How do you hold on to a protein surface where a patch of hydrophobic side chains is bordered by charges of both signs? A binder has to cover the patch while offering suitable partners to the acids and bases around it. That was the problem posed by our target, a DUF1330 domain-containing protein from Gammaproteobacteria.

Here is the target sequence: MPAFLIVHSKLTDADAFEHYVKAAGPSLERYQGTYLLGGSLSEVLEGSHDKDRTVIFQFPSIEDAKSWYQSEEYRSVKPLREHTGAFDFVLVNSF

The starting design was this 88-residue minibinder: DDDEFLSPDERRRRRRLRRLIRRIQFFYYLYQIFNDDGDEDDEELERRMRRFVEDLKGYSKEEIEEALQYASQKMPPEFIALLRKLLQ

Co-folded model of the target and the binder:
Amino acid sequence: MPAFLIVHSKLTDADAFEHYVKAAGPSLERYQGTYLLGGSLSEVLEGSHDKDRTVIFQFPSIEDAKSWYQSEEYRSVKPLREHTGAFDFVLVNSF
Amino acid sequence: DDDEFLSPDERRRRRRLRRLIRRIQFFYYLYQIFNDDGDEDDEELERRMRRFVEDLKGYSKEEIEEALQYASQKMPPEFIALLRKLLQ
Repeated sequence: MPAFLIVHSKLTDADAFEHYVKAAGPSLERYQGTYLLGGSLSEVLEGSHDKDRTVIFQFPSIEDAKSWYQSEEYRSVKPLREHTGAFDFVLVNSF
Repeated sequence: DDDEFLSPDERRRRRRLRRLIRRIQFFYYLYQIFNDDGDEDDEELERRMRRFVEDLKGYSKEEIEEALQYASQKMPPEFIALLRKLLQ
């Protein structure tokens, strides 16, 4: 069953974030993470939401996504994301 | 499941194609975040993207075009044109 990593972000340093994204790419590939879609906030129609970008990645399984997040490959580059913005990383299973 | 009935060489080719598709999709993600600034001109966007094309240069032109058939259905023509330009 596919799983989805949903990342909501608000960037404060776009250049540093781009560096992090480039460095993180190989870790996603290793665990078969695939960019599905992304976009910028248009407006909040109901409720509250404090981020202005959303990106969704798909993994073959929730286990692949968890393994990626806990992997040495990702952990080694994760510090590059520090101070680039605020992030919510959410994993969901497909129904 | 389809992989069960493929020769070892065909399975390897399928995995290589899937990897290429994922790399093109990731390249498109980079394009979107670079282009989202709205103020980048085309020359600057091309310069920034050129650094990421290296992961794609190990593939033949035929492989790239095959992968684009699967990946390009959701991608704008200007992105496809940029990708082809960088792979020349």

All the structures and binding effects that follow were predicted by a model, and none should be taken as an experimental observation.

At the start, the binder's first helix made most of the contacts. Its Phe26, Tyr29, Leu30 and Ile33 gathered around target Val21, while its Arg23 and Asp36 formed salt bridges with target Glu29 and Arg53, respectively. The second helix reached target Glu18 and Lys22. Each mutant was built on the current lead, initially this design, and compared with it.

## R23K

The first mutant, R23K, was predicted to destabilize the complex, and it was set aside. Binder Arg23 had rested against target Glu29 in a salt bridge. With lysine there, the binder could not be placed reliably, so there were no new contacts to read. Notice that the positive charge was preserved. We might infer that arginine's flat guanidinium group, with its longer reach and richer hydrogen bonding, suited this carboxylate better than an amine did.

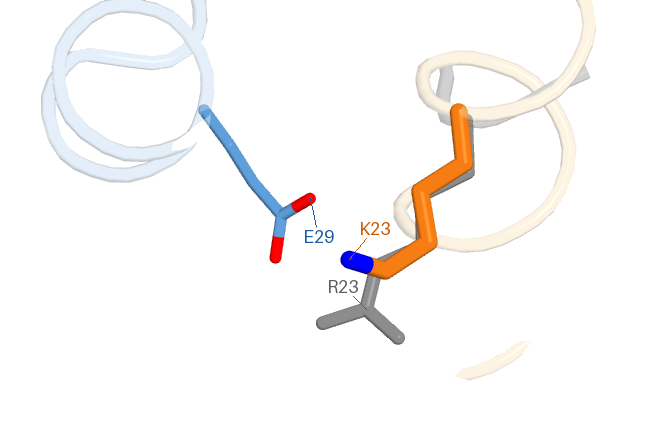
R23K near target Glu29, with the mutant overlaid on the earlier design's pose, the old side chain in gray, the new one in orange and the target in blue. Only one of the repeated predictions is pictured each time, with dashes for its possible hydrogen bonds; some don't hold up in repeat predictions, and the text doesn't count them.

## I33R+R51V

Next came I33R+R51V, for which the prediction was a large destabilization. Binder Ile33 had touched target Val21, and binder Arg51, on the second helix, had sat near the like charge of target Lys22. The mutant had no dependable bound structure. Removing a repulsion sounds helpful, so the likelier culprit was a long, charged arginine on the hydrophobic patch, although the two substitutions were not separated.

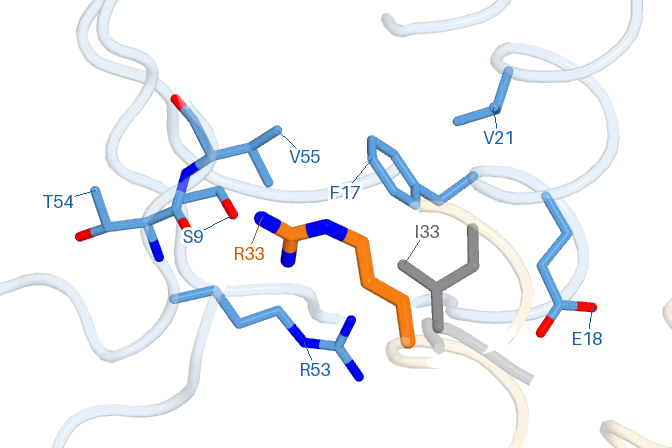
I33R overlaid on the earlier design's pose, with target residues including Phe17, Glu18, Val21 and Arg53.

## R23K+I33S

R23K+I33S was also predicted to destabilize the complex greatly. It altered the binder's partners for both target Glu29 and target Val21, and left the binding geometry uncertain. Here we have a useful comparison: R23K alone had been less damaging, which points to serine for the extra loss. A small hydroxyl-bearing side chain probably could not cover valine as isoleucine had.

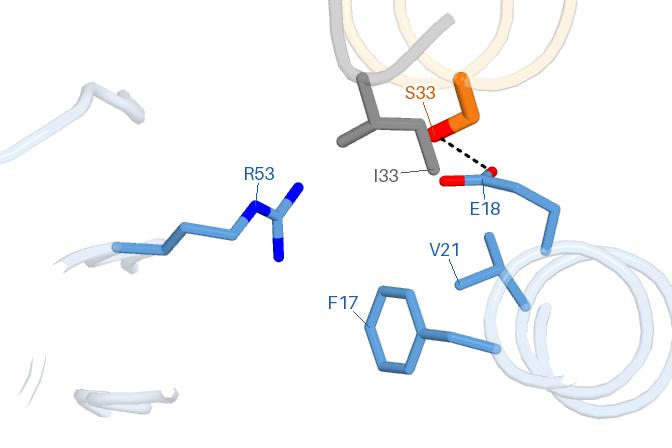
I33S with target Phe17, Glu18, Val21 and Arg53.

## F26V

A single substitution, F26V, produced a severe predicted destabilization. The ring of binder Phe26 had lain across Val21 and Gly25 of the target helix. Glycine has no side chain, so it leaves a shallow hollow that an aromatic ring can fill. No trustworthy placement emerged for the mutant, but valine, though hydrophobic, was presumably too short for the job, and it is less comfortable in a helix.

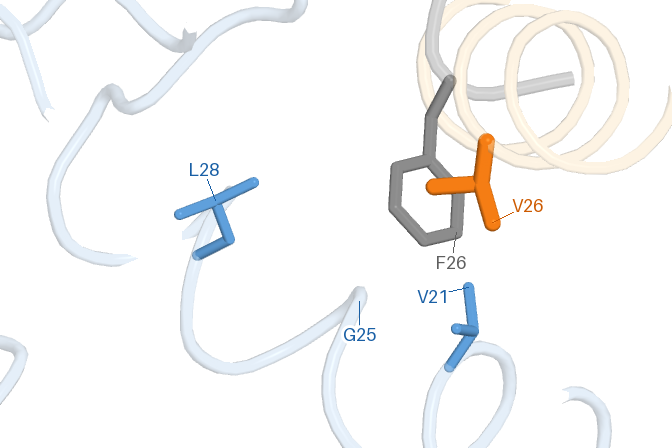
F26V with target Val21, Gly25 and Leu28.

## R23N+L30Y

With R23N+L30Y, the modelled complex was again strongly destabilized. The original binder residues had supplied the salt bridge to target Glu29 and part of the cover over target Val21, and where their replacements would sit was unresolved. Asparagine is short and neutral and cannot form that bridge, while tyrosine may have been too bulky for leucine's place. Either or both could have been responsible.

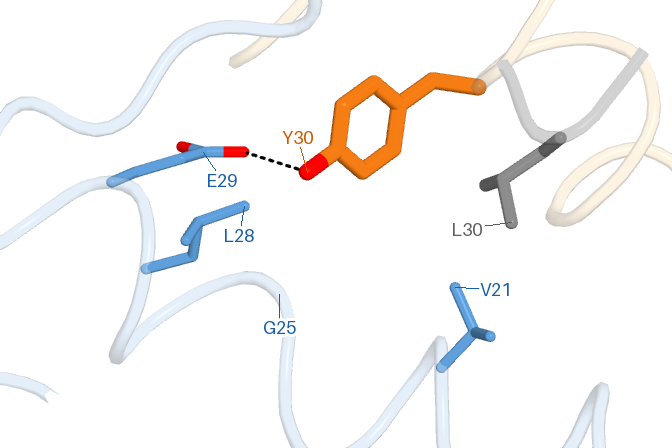
L30Y with target Val21, Gly25, Leu28 and Glu29.

## Y29F+L30D

The mutant Y29F+L30D was predicted to destabilize the complex by a wide margin. Binder Tyr29 had stretched from Val21 on the target helix to Tyr35, Val55 and Phe57 on its strands, with binder Leu30 also against Val21. Phenylalanine kept the ring and lost only the hydroxyl, whereas aspartate brought a charge to a nonpolar contact. Chemistry casts more suspicion on aspartate, but without a credible structure or separate mutants, that remained a guess.

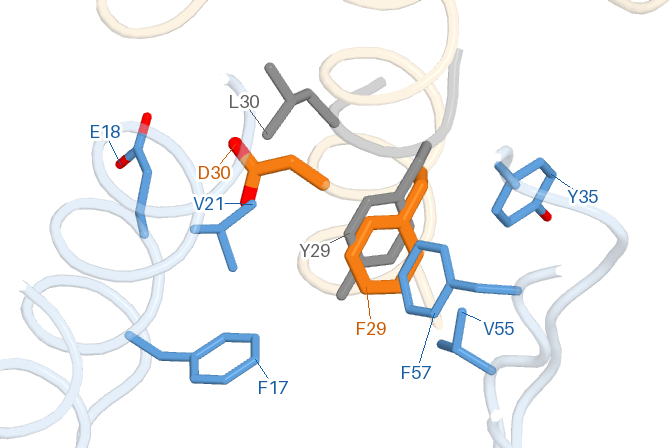
Y29F+L30D with target Phe17, Glu18, Val21, Tyr35, Val55 and Phe57.

## I33A

I33A destabilized the complex in the prediction, though less than the double mutants involving this position. The contact at stake was that of binder Ile33 with target Val21, and the mutant's docking was unclear. Alanine is nonpolar and favors helices, so the loss suggested that this position needed hydrophobic bulk as well.

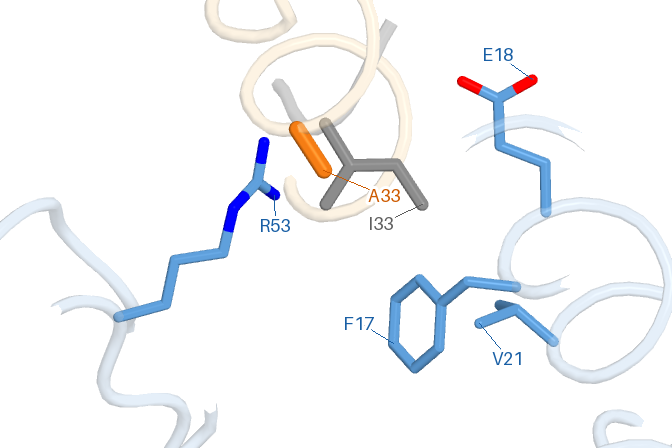
I33A overlaid on the earlier design's pose, with target Phe17, Glu18, Val21 and Arg53.

## R19S+R51Q

For R19S+R51Q, the computed result was a large destabilization. Binder Arg19, on the first helix, had only grazed target Glu29, and binder Arg51 had been near the positive target Lys22. Those contacts did not explain the loss, and the mutant gave no reliable arrangement to inspect. Perhaps removing positive charge reduced the general attraction to the site's acidic residues.

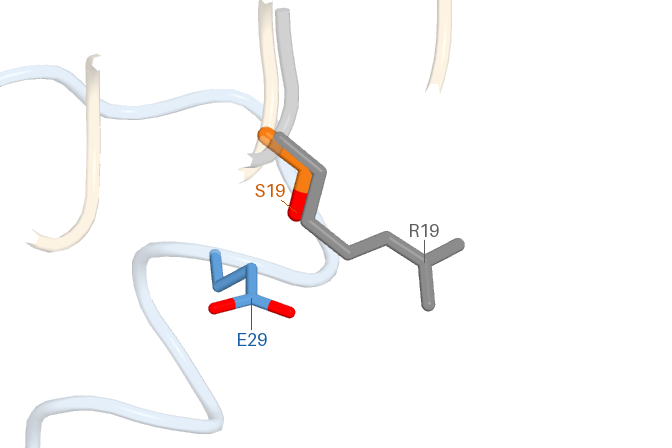
R19S overlaid on the earlier design's pose, with target Glu29.

## D36V

D36V was predicted to destabilize the complex, so the starting design was still the current lead. Binder Asp36 had been paired with Arg53 on a target strand. The mutant's position on the target was in doubt, but valine has no charge to offer an arginine, and the missing salt bridge was the simplest explanation.

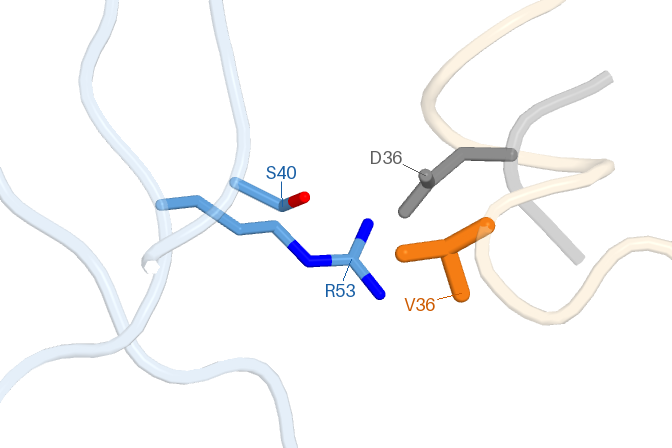
D36V with target Ser40 and Arg53.

## D37K+F52Y

D37K+F52Y was predicted to stabilize the complex and became the current lead. On the binder's first helix, Asp37 had placed a negative charge near target Glu18. Lys37 reversed that charge, forming salt bridges with target Asp15 and Glu18 and leaning against Ala14. On the second helix, Tyr52 kept phenylalanine's contact with target Lys22 and added a hydrogen bond to Glu18.

Nearby, binder Arg48 settled against target Glu18, while binder Phe34 lost its close contact with that residue. Both substitutions made chemical sense at this acidic edge, and we cannot divide the credit between them.

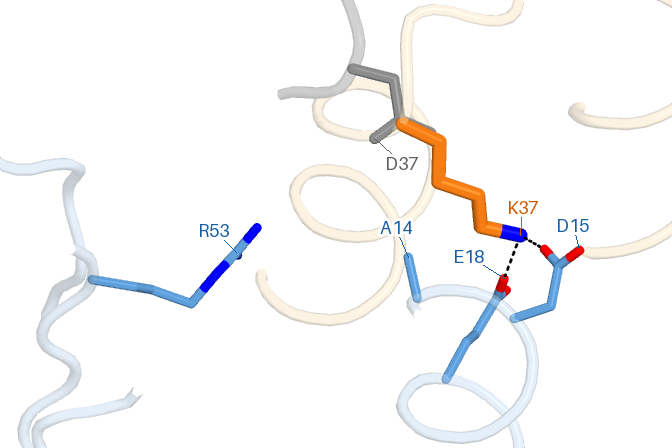
D37K with target Ala14, Asp15, Glu18 and Arg53.

## R22Q+D36E

R22Q+D36E left the predicted stability essentially unchanged and was not carried forward. On the first helix, binder Gln22 lay against target Thr34 as arginine had. Binder Glu36 kept the salt bridge to target Arg53, though without aspartate's close packing, and binder Arg51 was no longer near target Lys22. Set beside D36V, this suggested that a negative charge at position 36 mattered more than its exact reach.

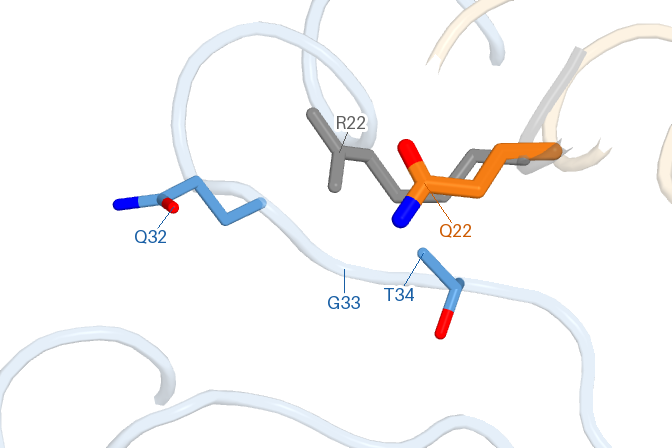
R22Q with target Gln32, Gly33 and Thr34.

## Q25T+Y29E

A severe destabilization was predicted for Q25T+Y29E. Binder Gln25, on the first helix, had only brushed target Thr34 and Tyr35, whereas binder Tyr29 had nestled among target Val21, Tyr35, Val55 and Phe57. The mutant could not be docked with any certainty. Putting a carboxylate among those side chains was probably the greater cost, although threonine might also have weakened the helix.

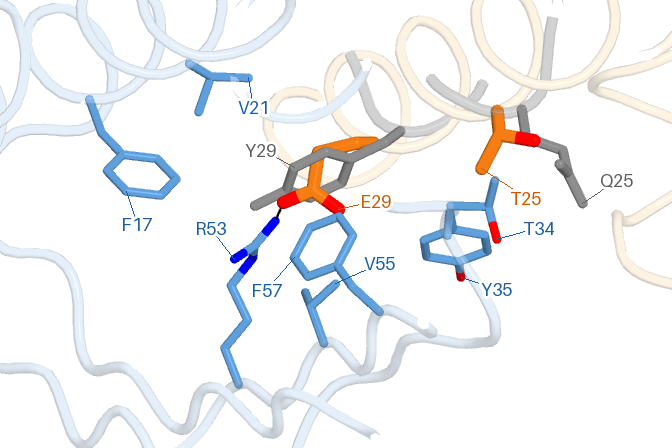
Q25T+Y29E with target residues including Val21, Thr34, Tyr35, Val55 and Phe57.

## L30N+F34M

L30N+F34M was predicted to destabilize the complex and was dropped. This time we could inspect the new contacts. Where binder Leu30 had pressed on target Val21, Asn30 merely skimmed Glu18, Val21 and Lys22. A turn along the helix, binder Met34 made closer contact with target Glu18 than phenylalanine had, while binder Arg48 lost its packing there. Methionine's new contact apparently did not make up for what was given away.

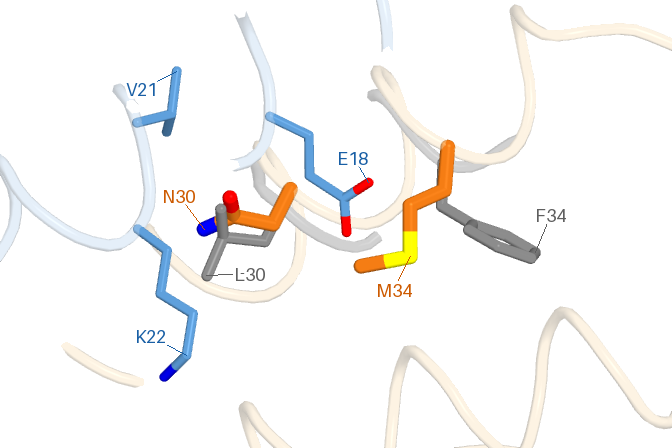
L30N+F34M with target Glu18, Val21 and Lys22.

## R23M

R23M greatly destabilized the modelled complex, and the current lead stood. Methionine can mimic the nonpolar stem of binder Arg23 but cannot reproduce its salt bridge with target Glu29, and no convincing binding mode was found. Recall that lysine had kept the charge and also fallen short. Together, these mutants suggested that both the charge and the shape of arginine counted.

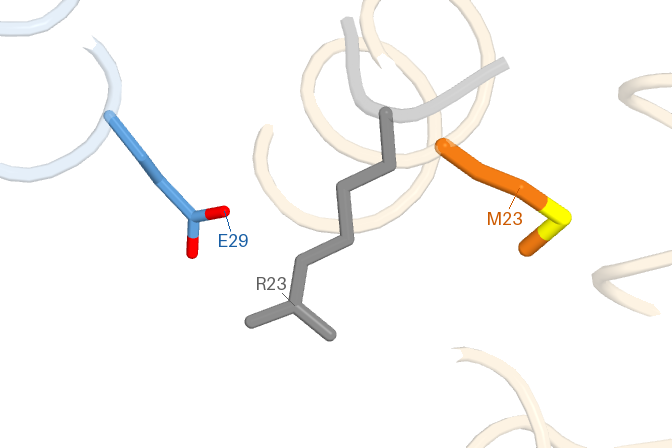
R23M overlaid on the earlier design's pose, with target Glu29.

## D42P+L87V

For D42P+L87V, the prediction was a stabilized complex, and both substitutions joined the current lead. Neither binder position, 42 in the second helix or 87 in the fourth, touched the target consistently before or after. The like-charge encounter between binder Arg51 and target Lys22 disappeared, but that had also happened in R22Q+D36E without a net benefit. The contacts therefore left this gain unexplained, though a subtle adjustment of the binder's own fold was possible.

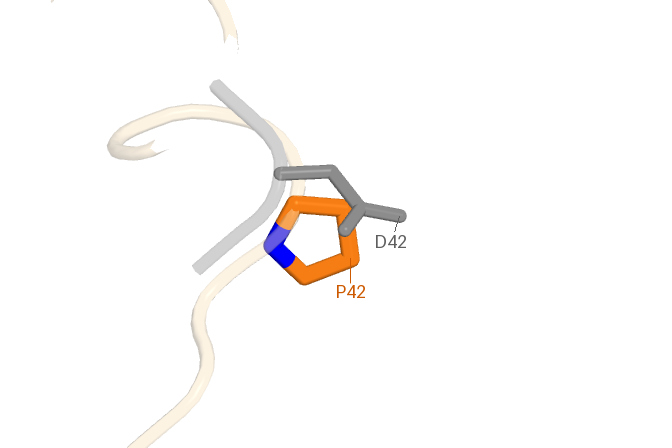
D42P in the binder, with no target residue close enough to be drawn.

## Q32E

Q32E was predicted to stabilize the complex, and it was kept. On the first helix, binder Gln32 had both rested against target Tyr35 and hydrogen-bonded to it, and Glu32 retained only the hydrogen bond. The gains appeared elsewhere. Binder Gln25 formed a hydrogen bond to the backbone of target Tyr35, and Ser72, in a binder loop, met target Leu36 and hydrogen-bonded to its backbone. The substitution may thus have acted indirectly, by changing how the binder sat along that strand.

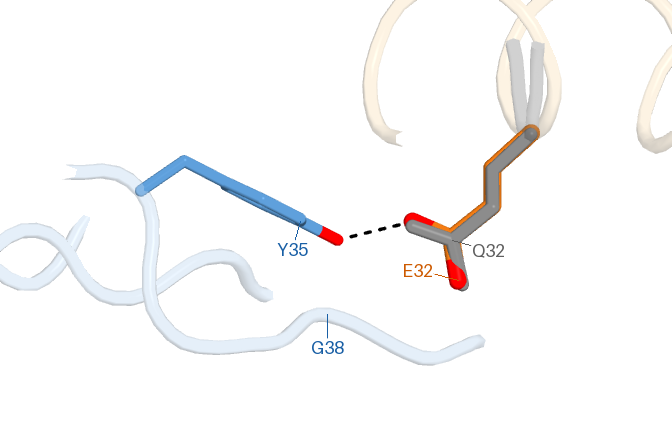
Q32E with target Tyr35 and Gly38.

## The resulting design

That last mutant was the best design overall. It carried Q32E+D37K+D42P+F52Y+L87V and was predicted to form a far more stable complex than the starting design, with a confidently modelled interface.

Its sequence was: DDDEFLSPDERRRRRRLRRLIRRIQFFYYLYEIFNDKGDEDPEELERRMRRYVEDLKGYSKEEIEEALQYASQKMPPEFIALLRKLVQ

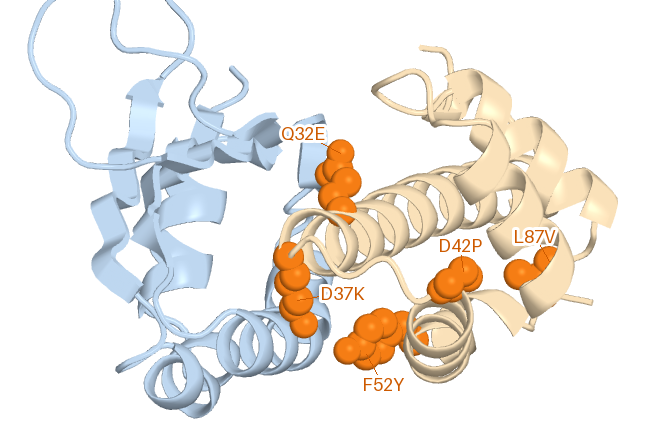
The whole final complex, with the target in pale blue, the binder in pale orange and the side chains that differ from the start as orange spheres.

So what does this target want from a binder? At the center, the predictions favored a hydrophobic helix face over target Val21: aromatic rings at binder positions 26 and 29, and substantial aliphatic side chains at 30 and 33. Every mutant that shrank these residues or made them polar or charged fared worse, although only positions 26 and 33 were changed on their own.

Around that center, they favored matched charges: arginine specifically at binder position 23 for target Glu29, an acid at 36 for target Arg53, and binder Lys37 and Arg48 for target Asp15 and Glu18, with binder Tyr52 hydrogen-bonding to Glu18. Along target Tyr35 and Leu36, they favored binder Glu32, accompanied by hydrogen bonds from binder Gln25, Ser72 and Gln73 to the target backbone. Binder Pro42 and Val87 helped as a pair, for reasons that stayed unclear.

By these predictions, the things to avoid were thinning the hydrophobic center, putting charge into it, removing the salt bridges beside it, and assuming that peripheral binder residues such as the pair Arg19 and Arg51 could be replaced at no cost.